Designing a minibinder against a KfrA domain protein

The target is a KfrA N-terminal DNA-binding domain-containing protein from Mycobacteriales, and the sequence used may represent one domain of it. The site is a long helical stretch where leucines and valines lie among polar and charged residues.

Target sequence: MTSVSPATEKKLRDAMERLLAGKSNRTDGRLTKANLHIEAGVSRATMNRATEVIADWNASVGKEPAPRDAELVGLQATVTELKKSVARLREHNSDLERRNRAAVTVIAELNAQLQASRGETPIGTVTPIRDRAARRRR

The binder has 64 residues and meets the site with two helices.

Starting sequence: SSRKELRAELTAINEALQRVNELKEEILDNAPEDPVEAVRRFAVLLRRYNRLLRRFDEVEEALA

This is the structural model for those sequences.
Amino acid sequence: MTSVSPATEKKLRDAMERLLAGKSNRTDGRLTKANLHIEAGVSRATMNRATEVIADWNASVGKEPAPRDAELVGLQATVTELKKSVARLREHNSDLERRNRAAVTVIAELNAQLQASRGETPIGTVTPIRDRAARRRR
Amino acid sequence: SSRKELRAELTAINEALQRVNELKEEILDNAPEDPVEAVRRFAVLLRRYNRLLRRFDEVEEALA
Repeated sequence: MTSVSPATEKKLRDAMERLLAGKSNRTDGRLTKANLHIEAGVSRATMNRATEVIADWNASVGKEPAPRDAELVGLQATVTELKKSVARLREHNSDLERRNRAAVTVIAELNAQLQASRGETPIGTVTPIRDRAARRRR
Repeated sequence: SSRKELRAELTAINEALQRVNELKEEILDNAPEDPVEAVRRFAVLLRRYNRLLRRFDEVEEALA
């Protein structure tokens, strides 16, 4: 039998729903009885009188050593997977950067070769009598 | 909550990084038709990629 008012029970059950869904407003989100009464805005003594709510809480949190914090565990797992994904993307990007640098190098070399073949670089000594005016391209 | 918002931001940045890498790879795969333009476009995407990486690191640090 409940020994708390319907209004108090509602506060506790709403807080339980927020904590179990990872939507806590007033606590760090860990699934503990300490956080339950704080999230609900009721004293620990008041929470302890709500025996049916506590039974439902215990069933929802499970029987194994209490999960440290369902919200924190879920967040940690997501961040860990995202960090692994970013690491793979960084490796792929490093390969793309190497391919791009190679392309830039080839473009610069071809441009220099083109400029040299058009005589844009001064030709050393050229005199009228020794001028090879008929420089033949080979 | 701010933690949920930060997690959503990490997810969004991860998706953006993947899309930028896909665009960079497509540019390089098609580079033979206009290699100078491909190099220019790649440089723009590389700067965007580096900004996203810095933001990812900042948000992850805020969550730590």

All structures and effects here come from computational prediction rather than measurement, so real binding may differ. Each variant is built on and compared with the current lead, the best design so far, which is initially the starting sequence.

The first variant combines K4G and L10I in helix 1. K4 has no consistent target contact, and L10 only grazes target V79 and L82. Predicted affinity is lower, and no reliable binding pose emerges. Glycine and isoleucine both favor helices less than the residues they replace, so either could be responsible.

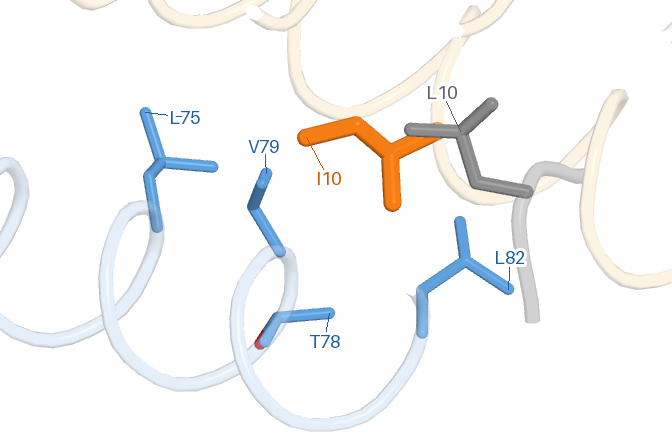
L10I near target V79 and L82, with the old side chain in gray, the new one in orange and target residues in blue. Each close-up shows one of several predicted models, with close polar atoms joined by dashes; the text counts only contacts that most of the models share.

In helix 2, L46F replaces a leucine resting against target E97. This is predicted to weaken binding. The new contacts are uncertain, but a rigid ring may fit poorly in the leucine's space.

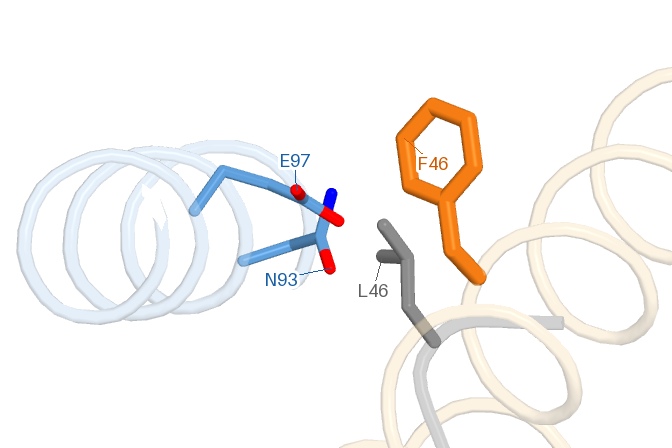
L46F with target N93 and E97.

F42Y adds a hydroxyl to a helix 2 ring that lies against target L96, E97 and N100. The replacement is expected to enhance affinity and joins the current lead. Y42 still packs against E97 and N100, and hydrogen bonds to E97 and the L96 backbone. These bonds probably outweigh the loss of one between binder Y49 and the backbone of target R90.

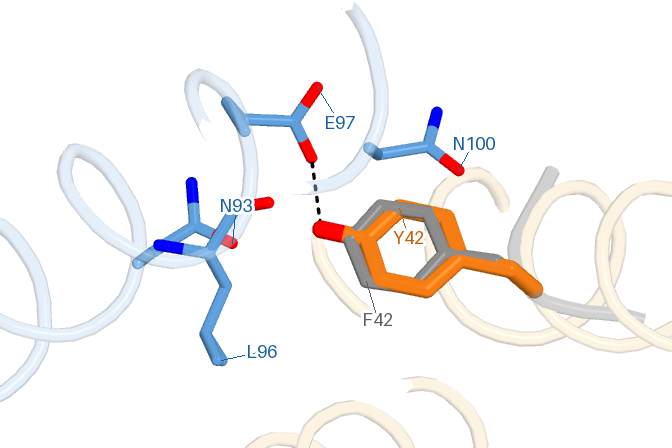
F42Y with target L96, E97 and N100.

Y42R then exchanges that tyrosine, with its bonds to target L96 and E97, for arginine. Predicted affinity is far lower, and the binder's placement becomes uncertain. Although arginine could pair with E97, the position seems to need an aromatic ring, and Y42 stays.

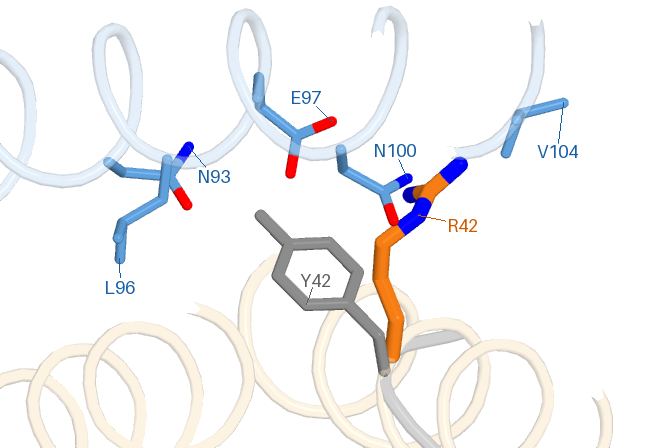
Y42R overlaid on the lead's pose, beside target L96, E97 and N100.

The next variant pairs K24Y in helix 1 with E60Q in helix 2. K24 hydrogen bonds to target N93 and touches L96, while E60 forms a salt bridge with target K83. Together they are predicted to weaken binding greatly. There is no dependable pose to inspect, but a bulky ring at 24 or the missing charge at 60 could explain the loss.

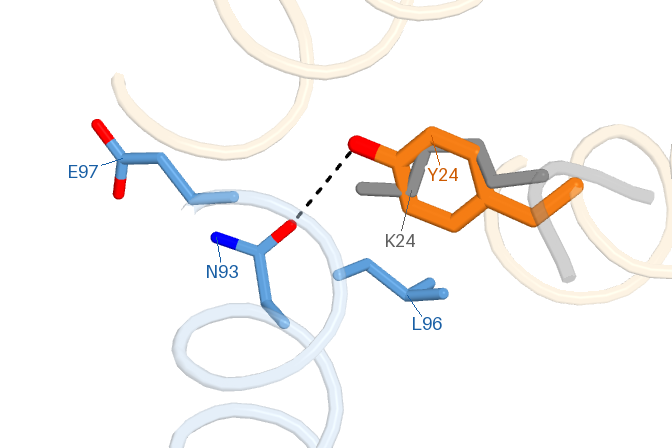
K24Y with target N93, L96 and E97.

E25L and Y49Q also alter one residue in each helix. In the current lead, E25 hydrogen bonds to target H92, touches L96 and pairs with R99, while Y49 leans on target N93. The combination is expected to reduce affinity sharply, and its contacts are unresolved. Leucine cannot make glutamate's polar bonds, and glutamine lacks tyrosine's broad face; either may matter.

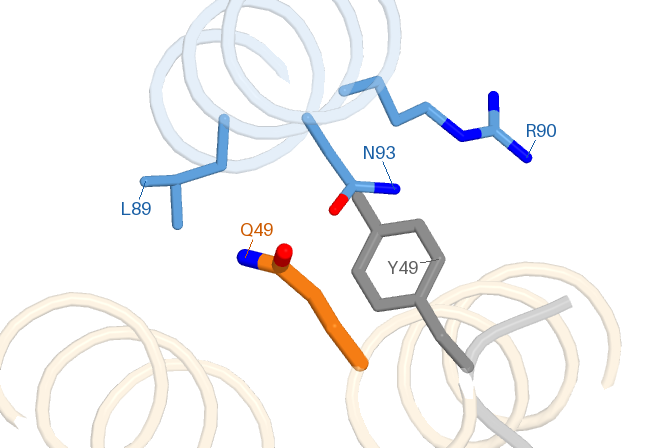
Y49Q with target L89, R90 and N93.

T11K changes a helix 1 threonine that only brushes target L82. Predicted affinity is much lower, with no convincing pose. So slight an original contact does not explain the result.

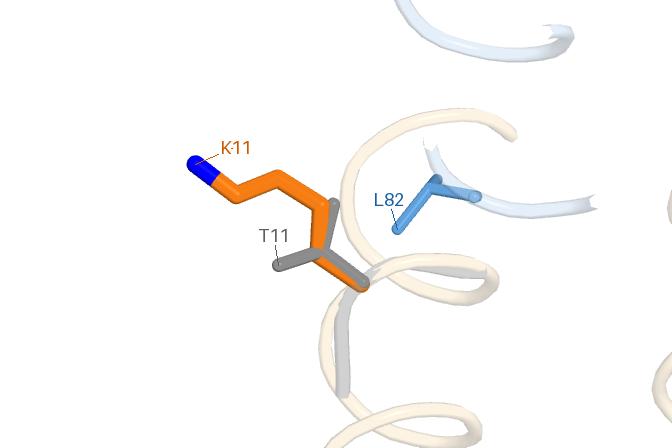
T11K superimposed on the lead's pose, near target L82.

In helix 2, L53F comes with L63I. L53 sits against target R90, and L63 lightly meets target L75 and V79. The pair is predicted to weaken binding substantially and leaves the complex poorly defined. Crowding near R90 is plausible, but cannot be separated from the effect of L63I.

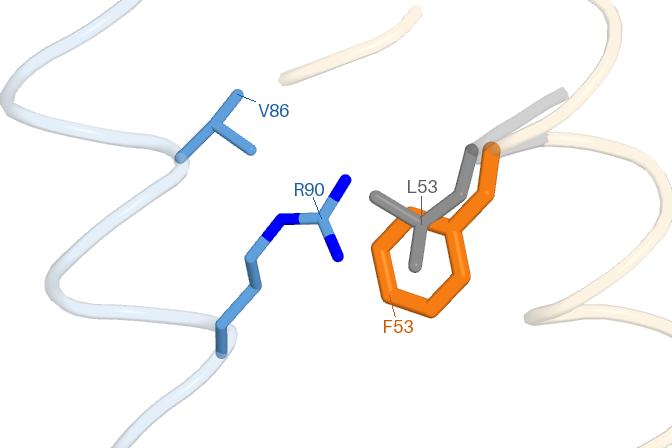
L53F overlaid on the lead's pose, with target V86 and R90.

K24M replaces, on its own, the lysine that contacts target N93 and L96. A large reduction in affinity is expected, and no pose is trustworthy. Methionine keeps a long, flexible chain but lacks the charged amine, suggesting that lysine's polar tip matters. The variant containing K24Y fits this reading.

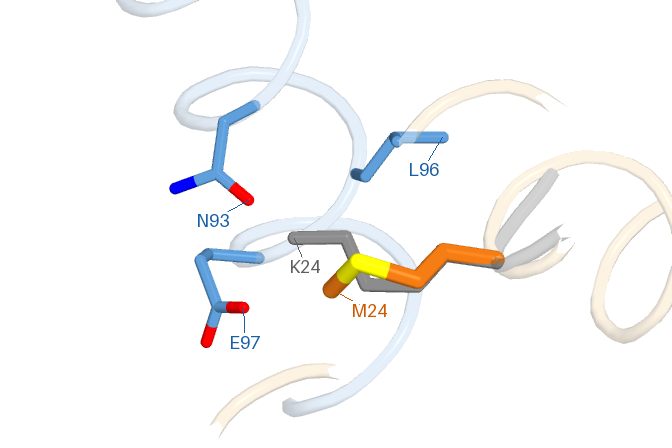
K24M placed on the lead's pose, beside target N93, L96 and E97.

L10N puts an amide where leucine, in the current lead, packs against target V79. Predicted affinity is far lower. The new arrangement is unclear, but asparagine is probably a poor partner for valine and, like the earlier isoleucine, supports a helix less well than leucine.

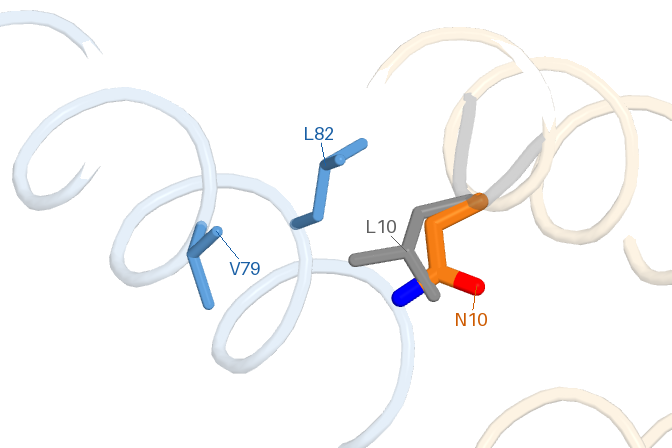
L10N overlaid on the lead's pose, with target V79 and L82.

L28V shortens a helix 1 side chain nestled among target L96, R99 and N100. This is predicted to weaken binding markedly, and the binder has no assured position. Valine is still hydrophobic, so leucine's reach or its preference for helices probably counts.

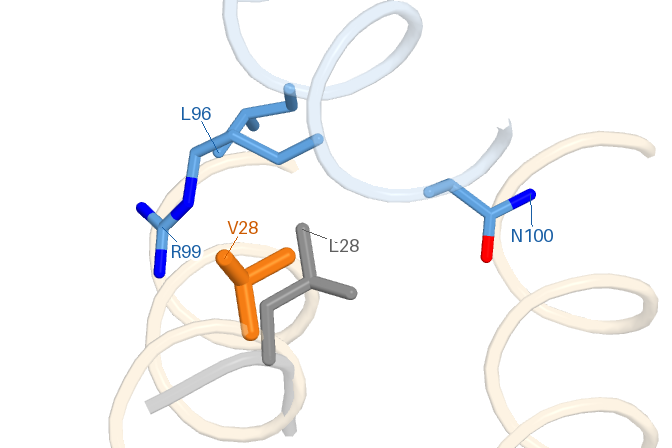
L28V superimposed on the lead's pose, among target L96, R99 and N100.

L28Q and E60Y change that same leucine and the glutamate paired with target K83. They are expected to reduce affinity greatly. The contacts cannot be read reliably, but poorer hydrophobic packing at 28 and a lost salt bridge at 60 would each agree with earlier variants.

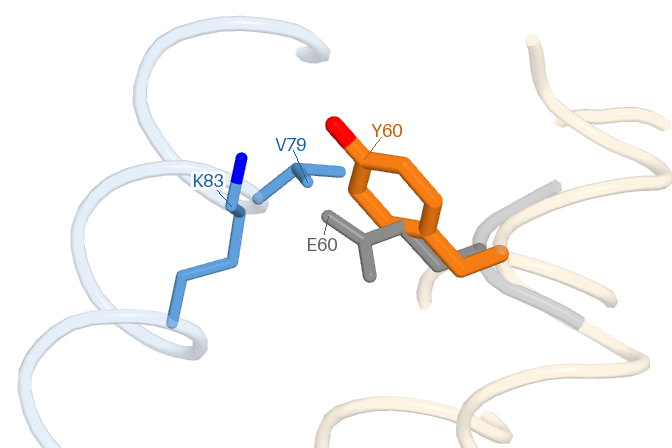
E60Y placed on the lead's pose, near target V79 and K83.

Another variant carries R7Y and P35V. R7, in helix 1, lies along target L75 and T78, while P35, early in helix 2, touches target I107. Predicted affinity is much lower, without a reliable pose. The tyrosine may fit badly, or proline may help define the start of its helix.

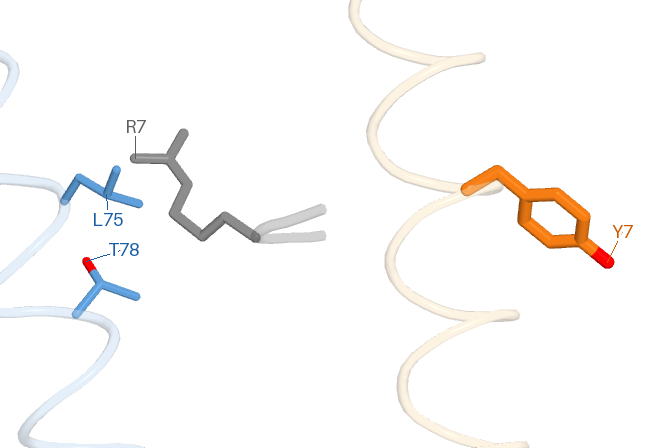
R7Y overlaid on the lead's pose, beside target L75 and T78.

N14E replaces a helix 1 asparagine that touches target L82 and hydrogen bonds to S85. It is predicted to strengthen binding and is carried forward alongside Y42. E14 keeps a hydrogen bond to S85 and packs against target L82, S85, V86 and L89, while binder L17 gains contact with V86. With no new salt bridge, the benefit probably comes from glutamate's longer, more helix-friendly side chain.

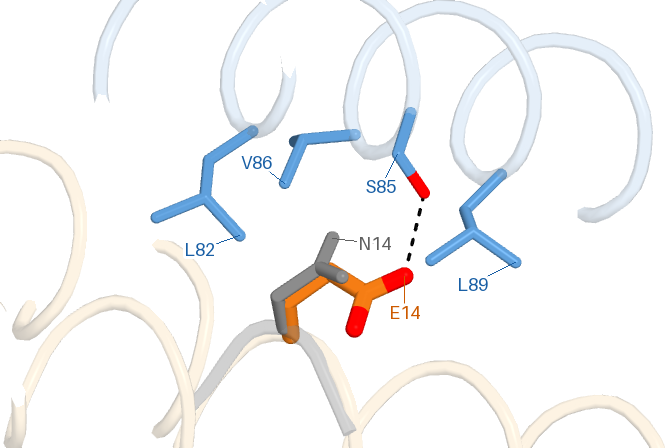
N14E with target L82, S85, V86 and L89.

R7V and L53S shrink the arginine beside target L75 and T78 and the leucine against target R90. Predicted affinity is higher, and both enter the current lead. V7 retains the old contacts and adds target V79, while S53 hydrogen bonds to R90 through both side chain and backbone. Compact residues may suit these spots better than the rings tried earlier, though neither replacement can be credited alone.

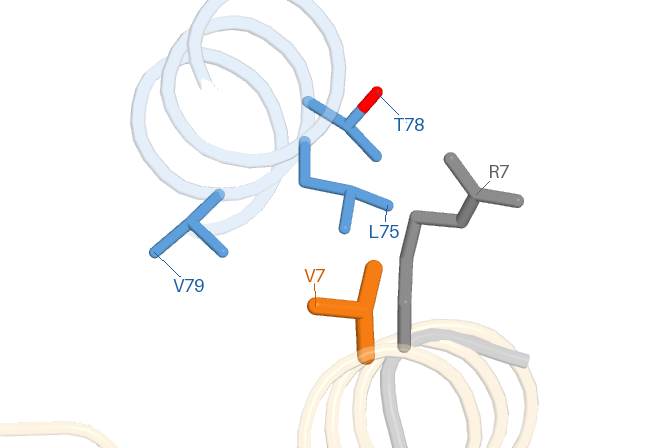
R7V with target L75, T78 and V79.

D29E lengthens a helix 1 acid that forms a salt bridge with target R99. Predicted affinity is essentially unchanged, so D29 stays. E29 makes the same bridge, suggesting that the flexible arginine accommodates either length.

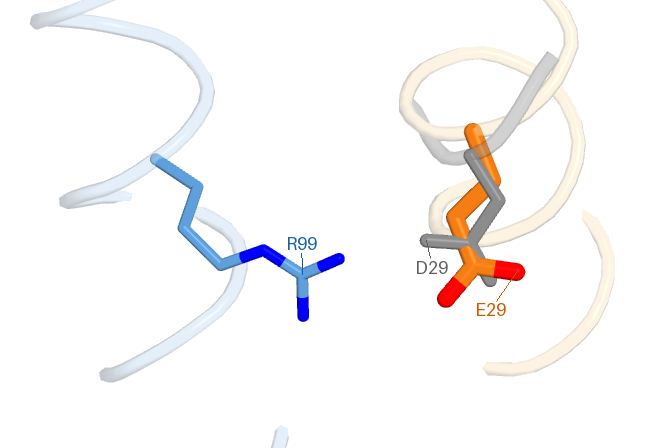
D29E with target R99.

The best design overall carries R7V, N14E, F42Y and L53S, and its predicted affinity is far higher than that of the start.

Final sequence: SSRKELVAELTAIEEALQRVNELKEEILDNAPEDPVEAVRRYAVLLRRYNRLSRRFDEVEEALA

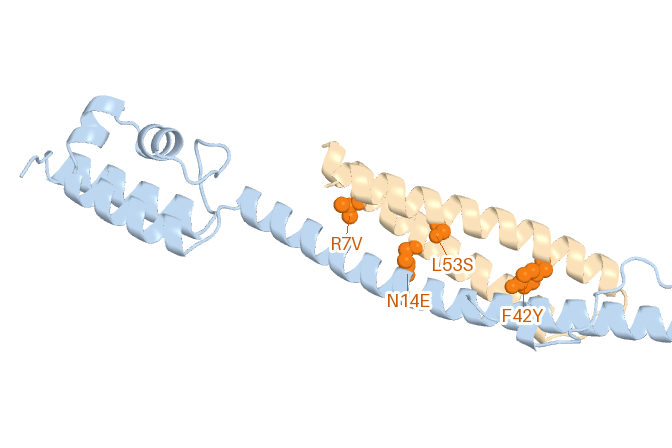
The final complex, with the target in pale blue, the binder in pale orange and side chains that differ from the start as orange spheres.

Against this target, the predictions favor two helices that cover the nonpolar stripe and bond to the polar residues along it. Binder V7, L10, E14, L17 and F56 cover target L75, V79, L82, V86 and L89. Around target L96, the preferred binder residues are lysine at 24, leucine at 28 and a hydrogen-bonding aromatic ring at 42. Acids at binder positions 25, 29, 57 and 60 meet target R99, R90 and K83, and serine at 53 also bonds to R90. Either acid serves at 29, while support for these other polar partners rests on modelled contacts or paired replacements.

The predictions disfavor asparagine at binder position 10, lysine at 11, methionine at 24, valine at 28, arginine at 42 and phenylalanine at 46. Less certainly, because the replacements come in pairs, they also argue against aromatic rings at 7, 24, 53 and 60, and for keeping P35 and Y49.